Editing a nanobody against the dipteran protein CSON005956

Target, CSON005956 from Diptera (possibly a single domain of it): MTLARNVTALSGKSAYLSCRVINLGNKTVSFVRHRDLHILTVGTYTYTSDQRFTATYHRDINEWTLQIKWAQKRDAGAYECQISTQPVKSFSIDLNIVGKLHIKQKKISSSNFYLVEY

Starting nanobody, numbered sequentially along the chain: QVQLQESGGGTVQPGGSLKLSCSAAPESNVFRGTVGWFRQAPGQEREFVAGIIRLLRSLYYADSVKGRFTISRDNAMNAVYLQMNSVKAEDTAVYYCAARSPDNRKAGEDYFDYWGQGTQVTVSS

Every structure and binding outcome here was computed, and none was measured.

1. The first mutant was Y60R/F112L, with the starting nanobody as the reference. Y60, in CDR2, lay against target V32, L37 and E80 and hydrogen-bonded to Q82, while F112, in CDR3, rested on target D36 and L37. The result was a large predicted loss, and no reliable binding mode emerged. Removing aromatic rings from around target L37 may have weakened a hydrophobic patch, though neither edit could be blamed alone.

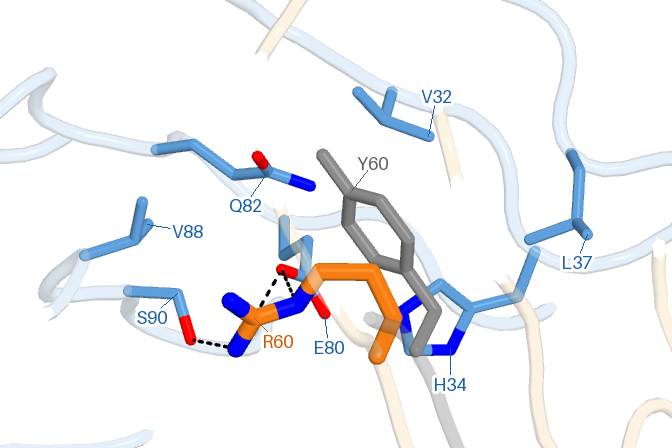
Y60R near target V32, L37, E80 and Q82, with the old side chain gray, the new one orange and target residues blue. These views use one predicted model apiece and draw its polar contacts as dashes; the text counts only contacts that most of the models share.

2. Next came S58M/Y111D. S58 in CDR2 hydrogen-bonded to target Q82, and Y111 in CDR3 leaned on target H38. The pair was expected to hurt badly, leaving the nanobody's placement uncertain. Methionine may have been too bulky, or aspartate a poor substitute for a ring.

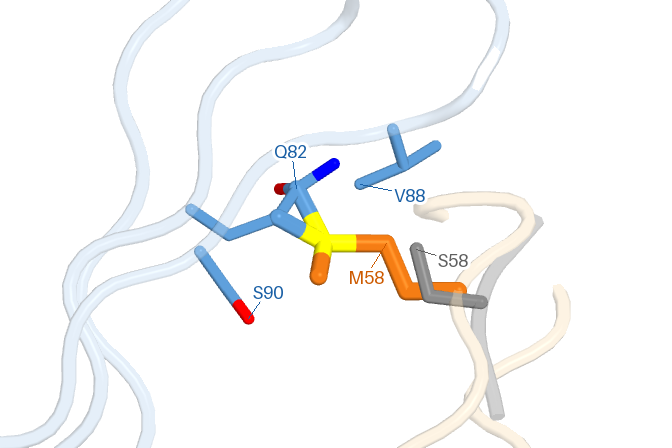
S58M with target Q82, V88 and S90.

3. I53L altered a CDR2 residue nestled against target V32, L37 and I39. This mutant was a far poorer predicted binder and could not be docked with confidence. Leucine is as large and as hydrophobic as isoleucine but branches farther from the backbone, so the site probably demanded a particular shape.

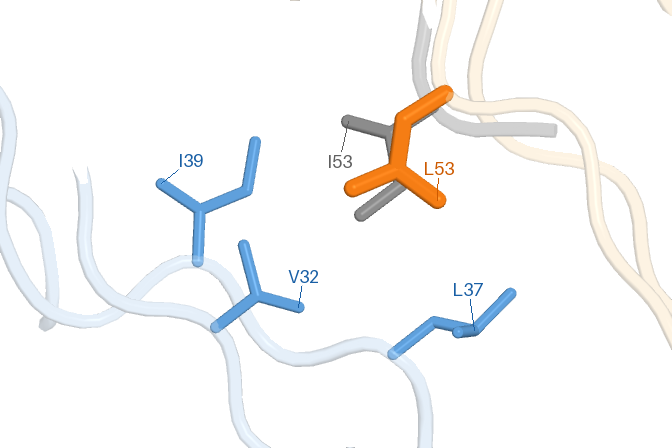
I53L with target V32, L37 and I39.

4. S58K/Y60L replaced both CDR2 side chains that hydrogen-bonded to target Q82, including the ring covering V32 and L37. A large predicted loss followed, with no dependable model of the complex. Leucine has neither tyrosine's reach nor its hydroxyl, and lysine is much longer than serine, so either edit could have been responsible.

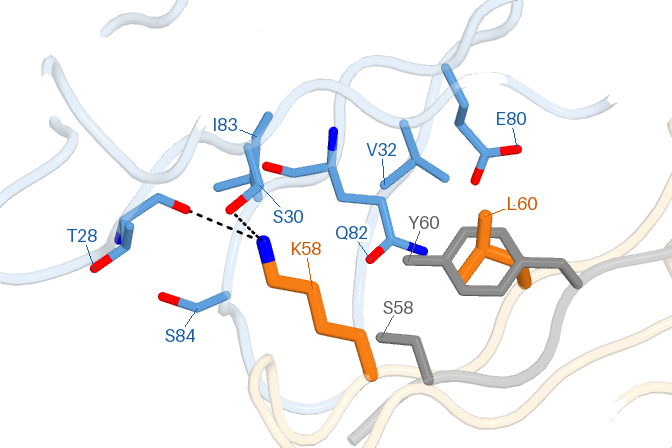
S58K/Y60L with target S30, V32, E80 and Q82.

5. In T34M/L55Y, the nanobody's CDR1 threonine had touched target L37, and its CDR2 leucine target I39 and Y47. Together the edits were expected to hurt greatly, and the binding mode became unclear. Both enlarged a side chain, so crowding was plausible at either position.

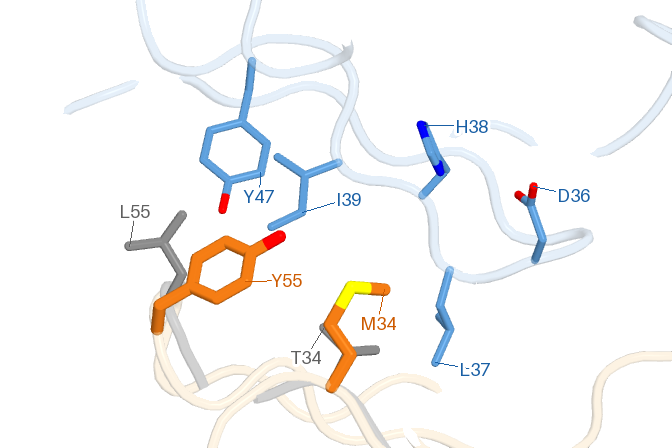
T34M/L55Y with target L37, I39 and Y47.

6. L55P changed only the leucine beside target I39 and Y47. It too gave a much poorer predicted binder with no trustworthy placement. Proline restricts the backbone and lacks an amide hydrogen, so it may have distorted the CDR2 loop that also carried I53 and L56.

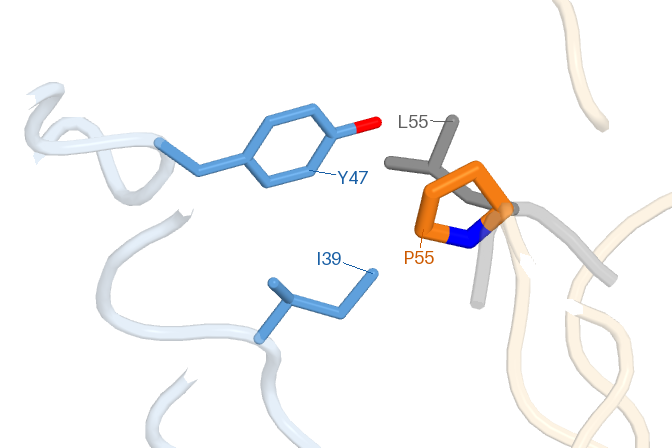
L55P with target I39 and Y47.

7. I53P/A107F edited the isoleucine against target V32, L37 and I39, along with a CDR3 alanine that touched target S49 and hydrogen-bonded to it through its own backbone. The predicted loss was large, and no convincing complex formed. Since even leucine had been disruptive at 53, proline was a likely culprit, but the bulky phenylalanine could have contributed.

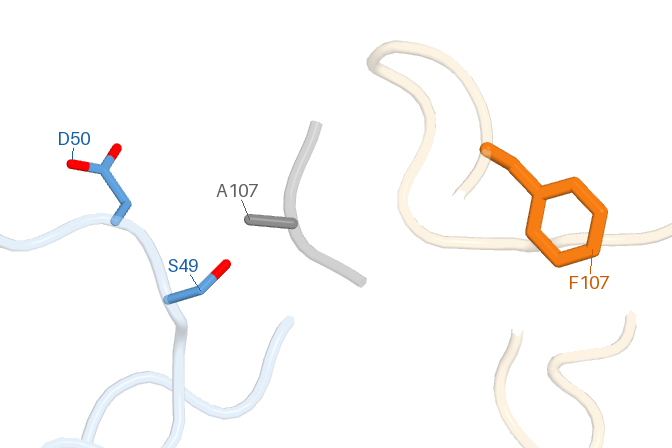
A107F with target S49 and D50.

8. E109L replaced a CDR3 glutamate that had no consistent contact with the target. The mutant was a far better predicted binder and became the reference. L109 settled against target D36, and neighboring contacts shifted. Nanobody R100 gained hydrogen bonds to the backbone of target D36 and L37, and the R105 backbone bonded to target H38. Meanwhile, nanobody A107 lost its hold on target S49, and Y111 left target H38. Removing a negative charge near an aspartate probably relieved repulsion and let CDR3 seat differently.

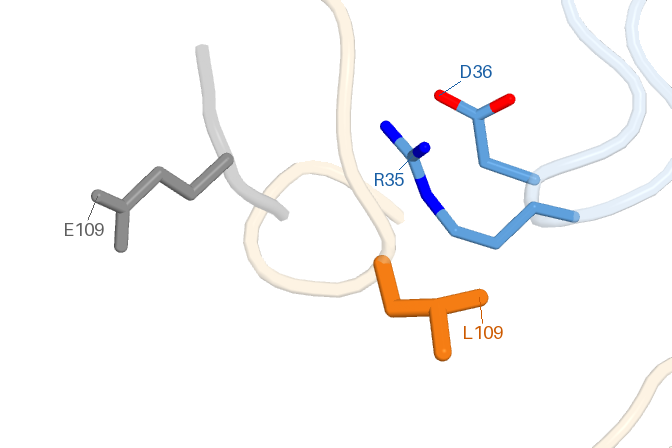
E109L with target R35 and D36.

9. K106R exchanged one positive CDR3 side chain for another where the lysine only grazed target H38 and S49. It brought a predicted gain and was carried forward alongside L109. The arginine was just as peripheral, and nanobody R100 lost its bond to the backbone of target L37, so the contacts did not explain the improvement.

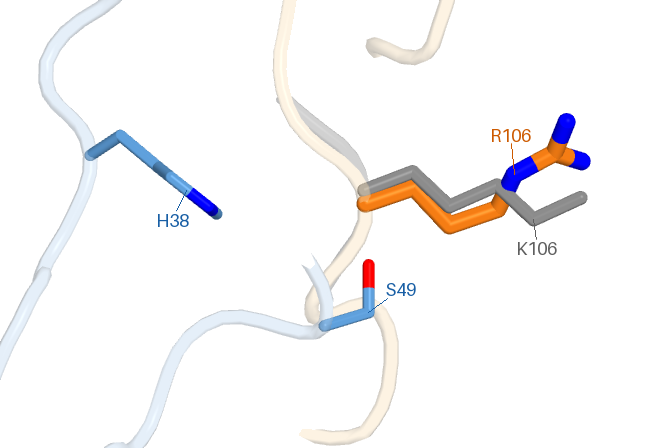
K106R with target H38 and S49.

10. S58G/F112Y changed the CDR2 serine bonded to target Q82 and the CDR3 phenylalanine resting on target D36. The combination was expected to help, and both edits joined the reference. Y112 stayed against D36 and added hydrogen bonds to the target backbone at D36 and L37. G58 made no lasting contact, but the backbone of nanobody L56 regained a bond to target Q82. The tyrosine hydroxyl may have anchored the ring, or glycine may have let CDR2 relax; neither edit was tried alone.

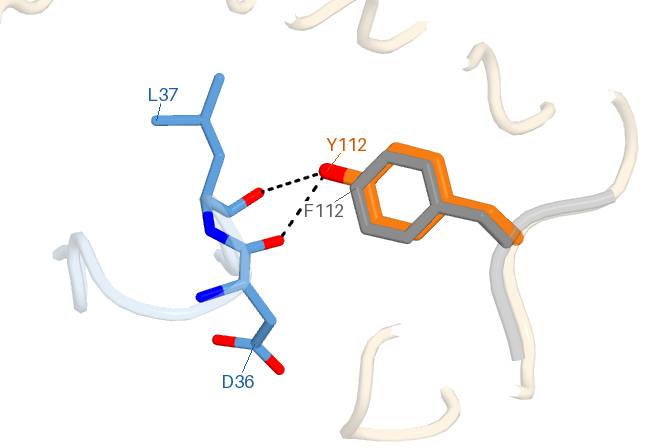
F112Y with target D36 and L37.

11. Y60K returned to the tyrosine that lay across target V32, L37, E80 and Q82 and hydrogen-bonded to Q82. On its own, this edit caused a large predicted loss and left the docking unresolved. Lysine might have paired with target E80, but a flexible, charged chain apparently could not replace a broad ring with a hydroxyl. That reading also fitted the earlier mutants carrying arginine or leucine here.

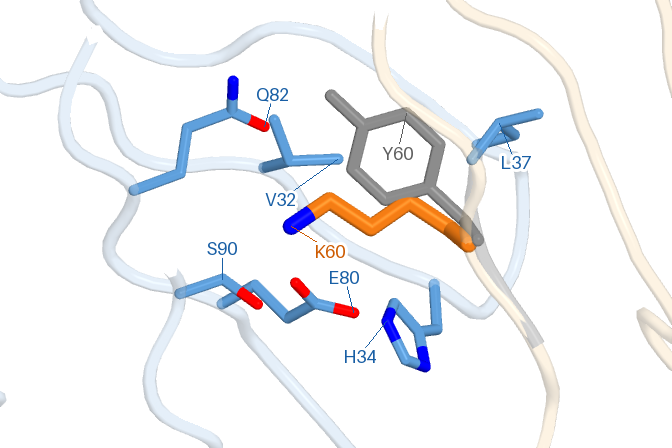
Y60K with target V32, L37, E80 and Q82.

12. R105T/A107Q lay within CDR3. R105 stretched along target Y47 and T48, hydrogen-bonded to Y45, and used its backbone to bond with H38 and S49. A107 only brushed target R33, D36, H38, T48 and S49. The mutant was a poorer predicted binder. Neither new residue kept a stable contact, and the bonds from the nanobody's P102 backbone to target Y47 and from Y112 to the target's L37 backbone disappeared. Threonine probably lacked arginine's reach, although glutamine may also have disturbed the loop.

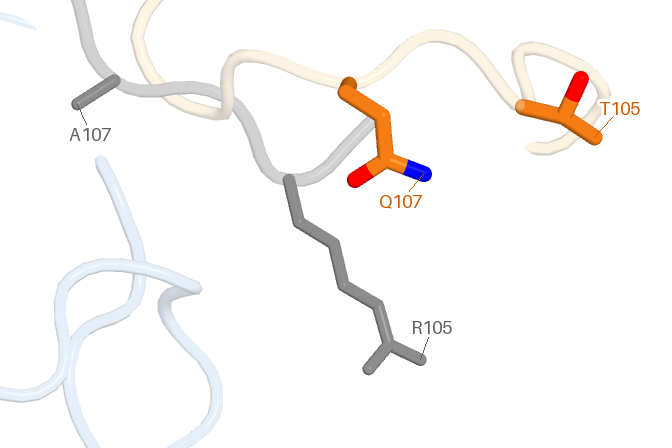
The R105T/A107Q edits in the nanobody.

13. A107R changed that lightly touching alanine by itself. This was also expected to hurt. R107 found no regular partner, while target H38 lost its bonds to nanobody R100 and the R105 backbone, and target Y47 lost its bond to the P102 backbone. A small residue here probably let CDR3 lie close to the target, consistent with the losses in the mutants carrying phenylalanine or glutamine.

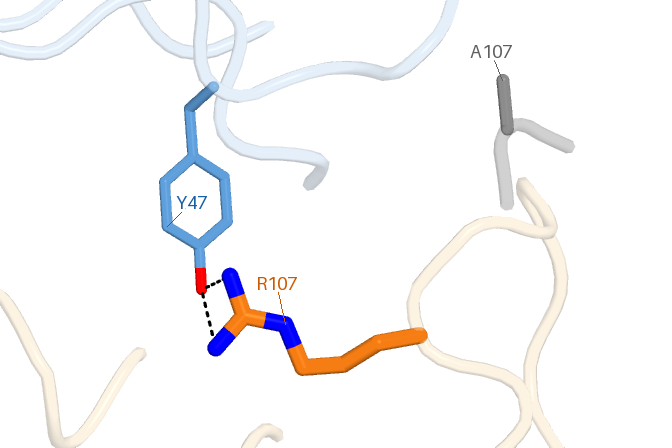
A107R with target Y47.

14. I53W put the largest side chain where isoleucine met target V32, L37 and I39. The predicted loss was severe, with no credible binding mode. Tryptophan was probably too large for a site that had not even accepted leucine.

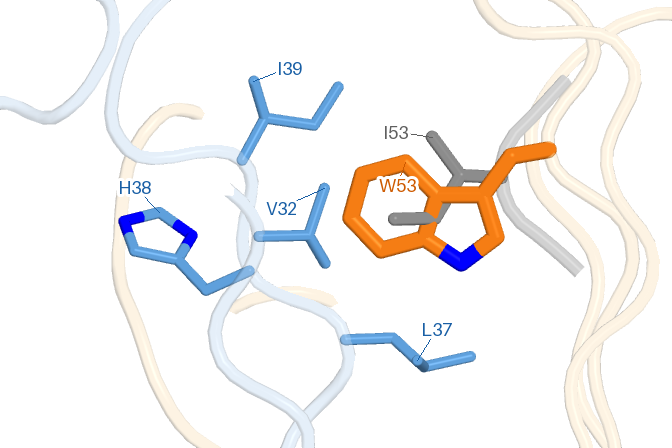
I53W with target V32, L37, H38 and I39.

15. I53Y/Y60E altered both CDR2 residues that shared target V32 and L37, one of them also bonded to Q82. This was a far poorer predicted binder whose position remained uncertain. Tyrosine may have crowded position 53, while glutamate removed the ring at 60 and risked repulsion from target E80. Their contributions could not be separated.

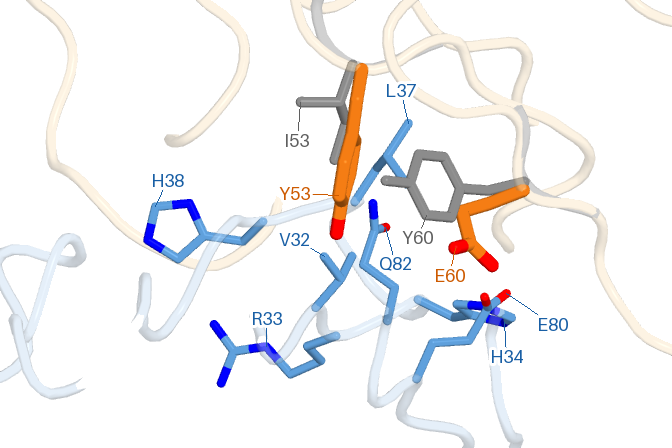
I53Y/Y60E with target V32, L37, E80 and Q82.

16. R57D reversed the charge of a CDR2 residue that skimmed target S84, Q86 and V88. Predicted binding was essentially unchanged, and the reference kept its arginine. D57 still made glancing contact with Q86 and V88. These target residues are uncharged and the position was peripheral, which probably explained the tolerance.

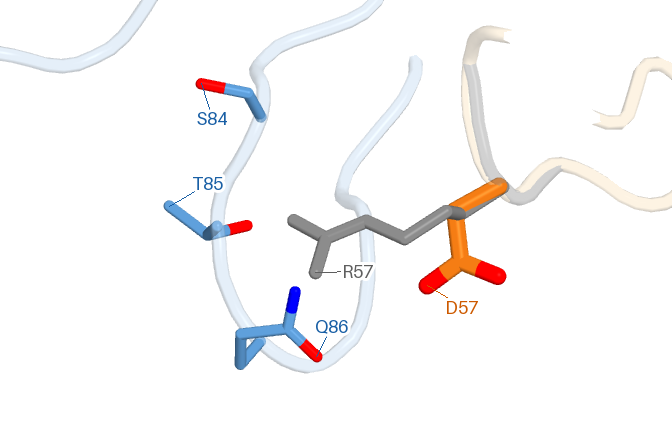
R57D with target S84, T85 and Q86.

17. L55A shortened the leucine lying against target I39 and Y47. There was no clear predicted gain or loss, so the leucine stayed. A55 had no persistent contact, suggesting that this packing was dispensable in the current reference. The earlier loss with proline therefore more likely reflected backbone distortion than a missing leucine.

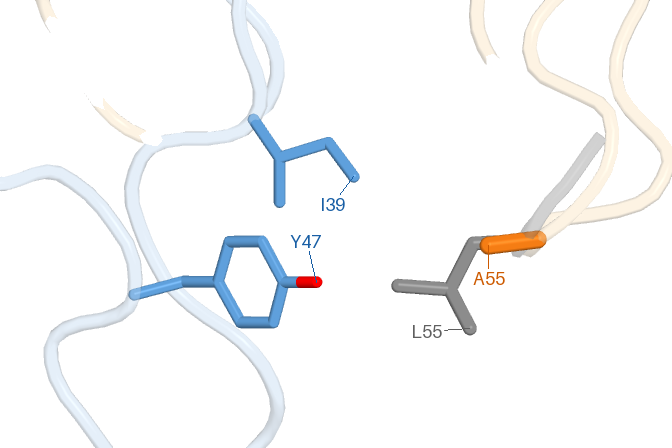
L55A with target I39 and Y47.

18. G51R added a long, charged side chain to a CDR2 glycine that just reached target L37. It was expected to hurt greatly, and the complex could no longer be modelled reliably. There was probably no room for arginine where target L37 sat among the nanobody's hydrophobic residues.

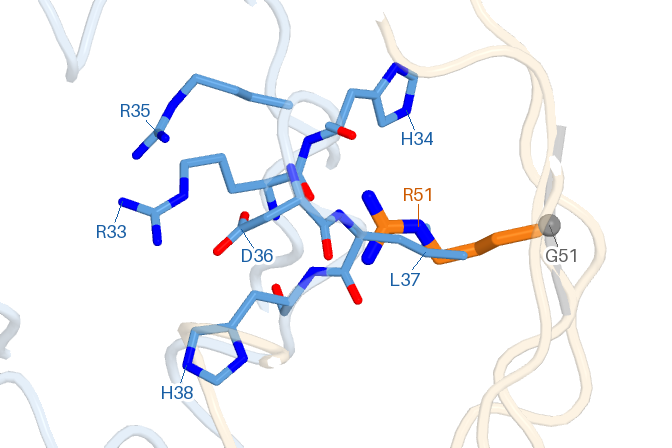
G51R with target H34, D36, L37 and H38.

The best design overall was mutant 10, carrying S58G/K106R/E109L/F112Y. It was a far better predicted binder than the starting nanobody, with a confidently modelled interface.

Final nanobody: QVQLQESGGGTVQPGGSLKLSCSAAPESNVFRGTVGWFRQAPGQEREFVAGIIRLLRGLYYADSVKGRFTISRDNAMNAVYLQMNSVKAEDTAVYYCAARSPDNRRAGLDYYDYWGQGTQVTVSS

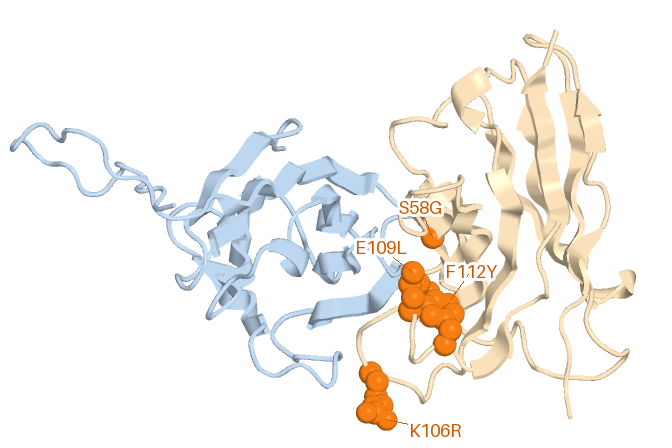
The final complex, with the target pale blue, the nanobody pale orange and side chains that differ from the start as orange spheres.

For this target, the predictions favored close hydrophobic packing on V32, L37 and I39. In the nanobody, that meant isoleucine at 53 and tyrosine at 60, whose hydroxyl also reached target Q82, with glycine at 51 leaving room. Nanobody T34, F38, F48 and L56 completed this surface but were never edited singly.

Around target D36 to H38 and Y45 to S49, the predictions favored a CDR3 with leucine in place of glutamate at 109, a long arginine at 105 and a small alanine at 107. Tyrosine at 112, paired with glycine at 58, was also favored, as was arginine at 106 for unclear reasons. Nanobody positions 55 and 57 were more forgiving, accepting alanine and aspartate respectively. The modelled results argued against reshaping position 53, removing the ring at 60, adding bulk at 51 or 107, putting proline at 55, or keeping a negative charge at 109 near target D36.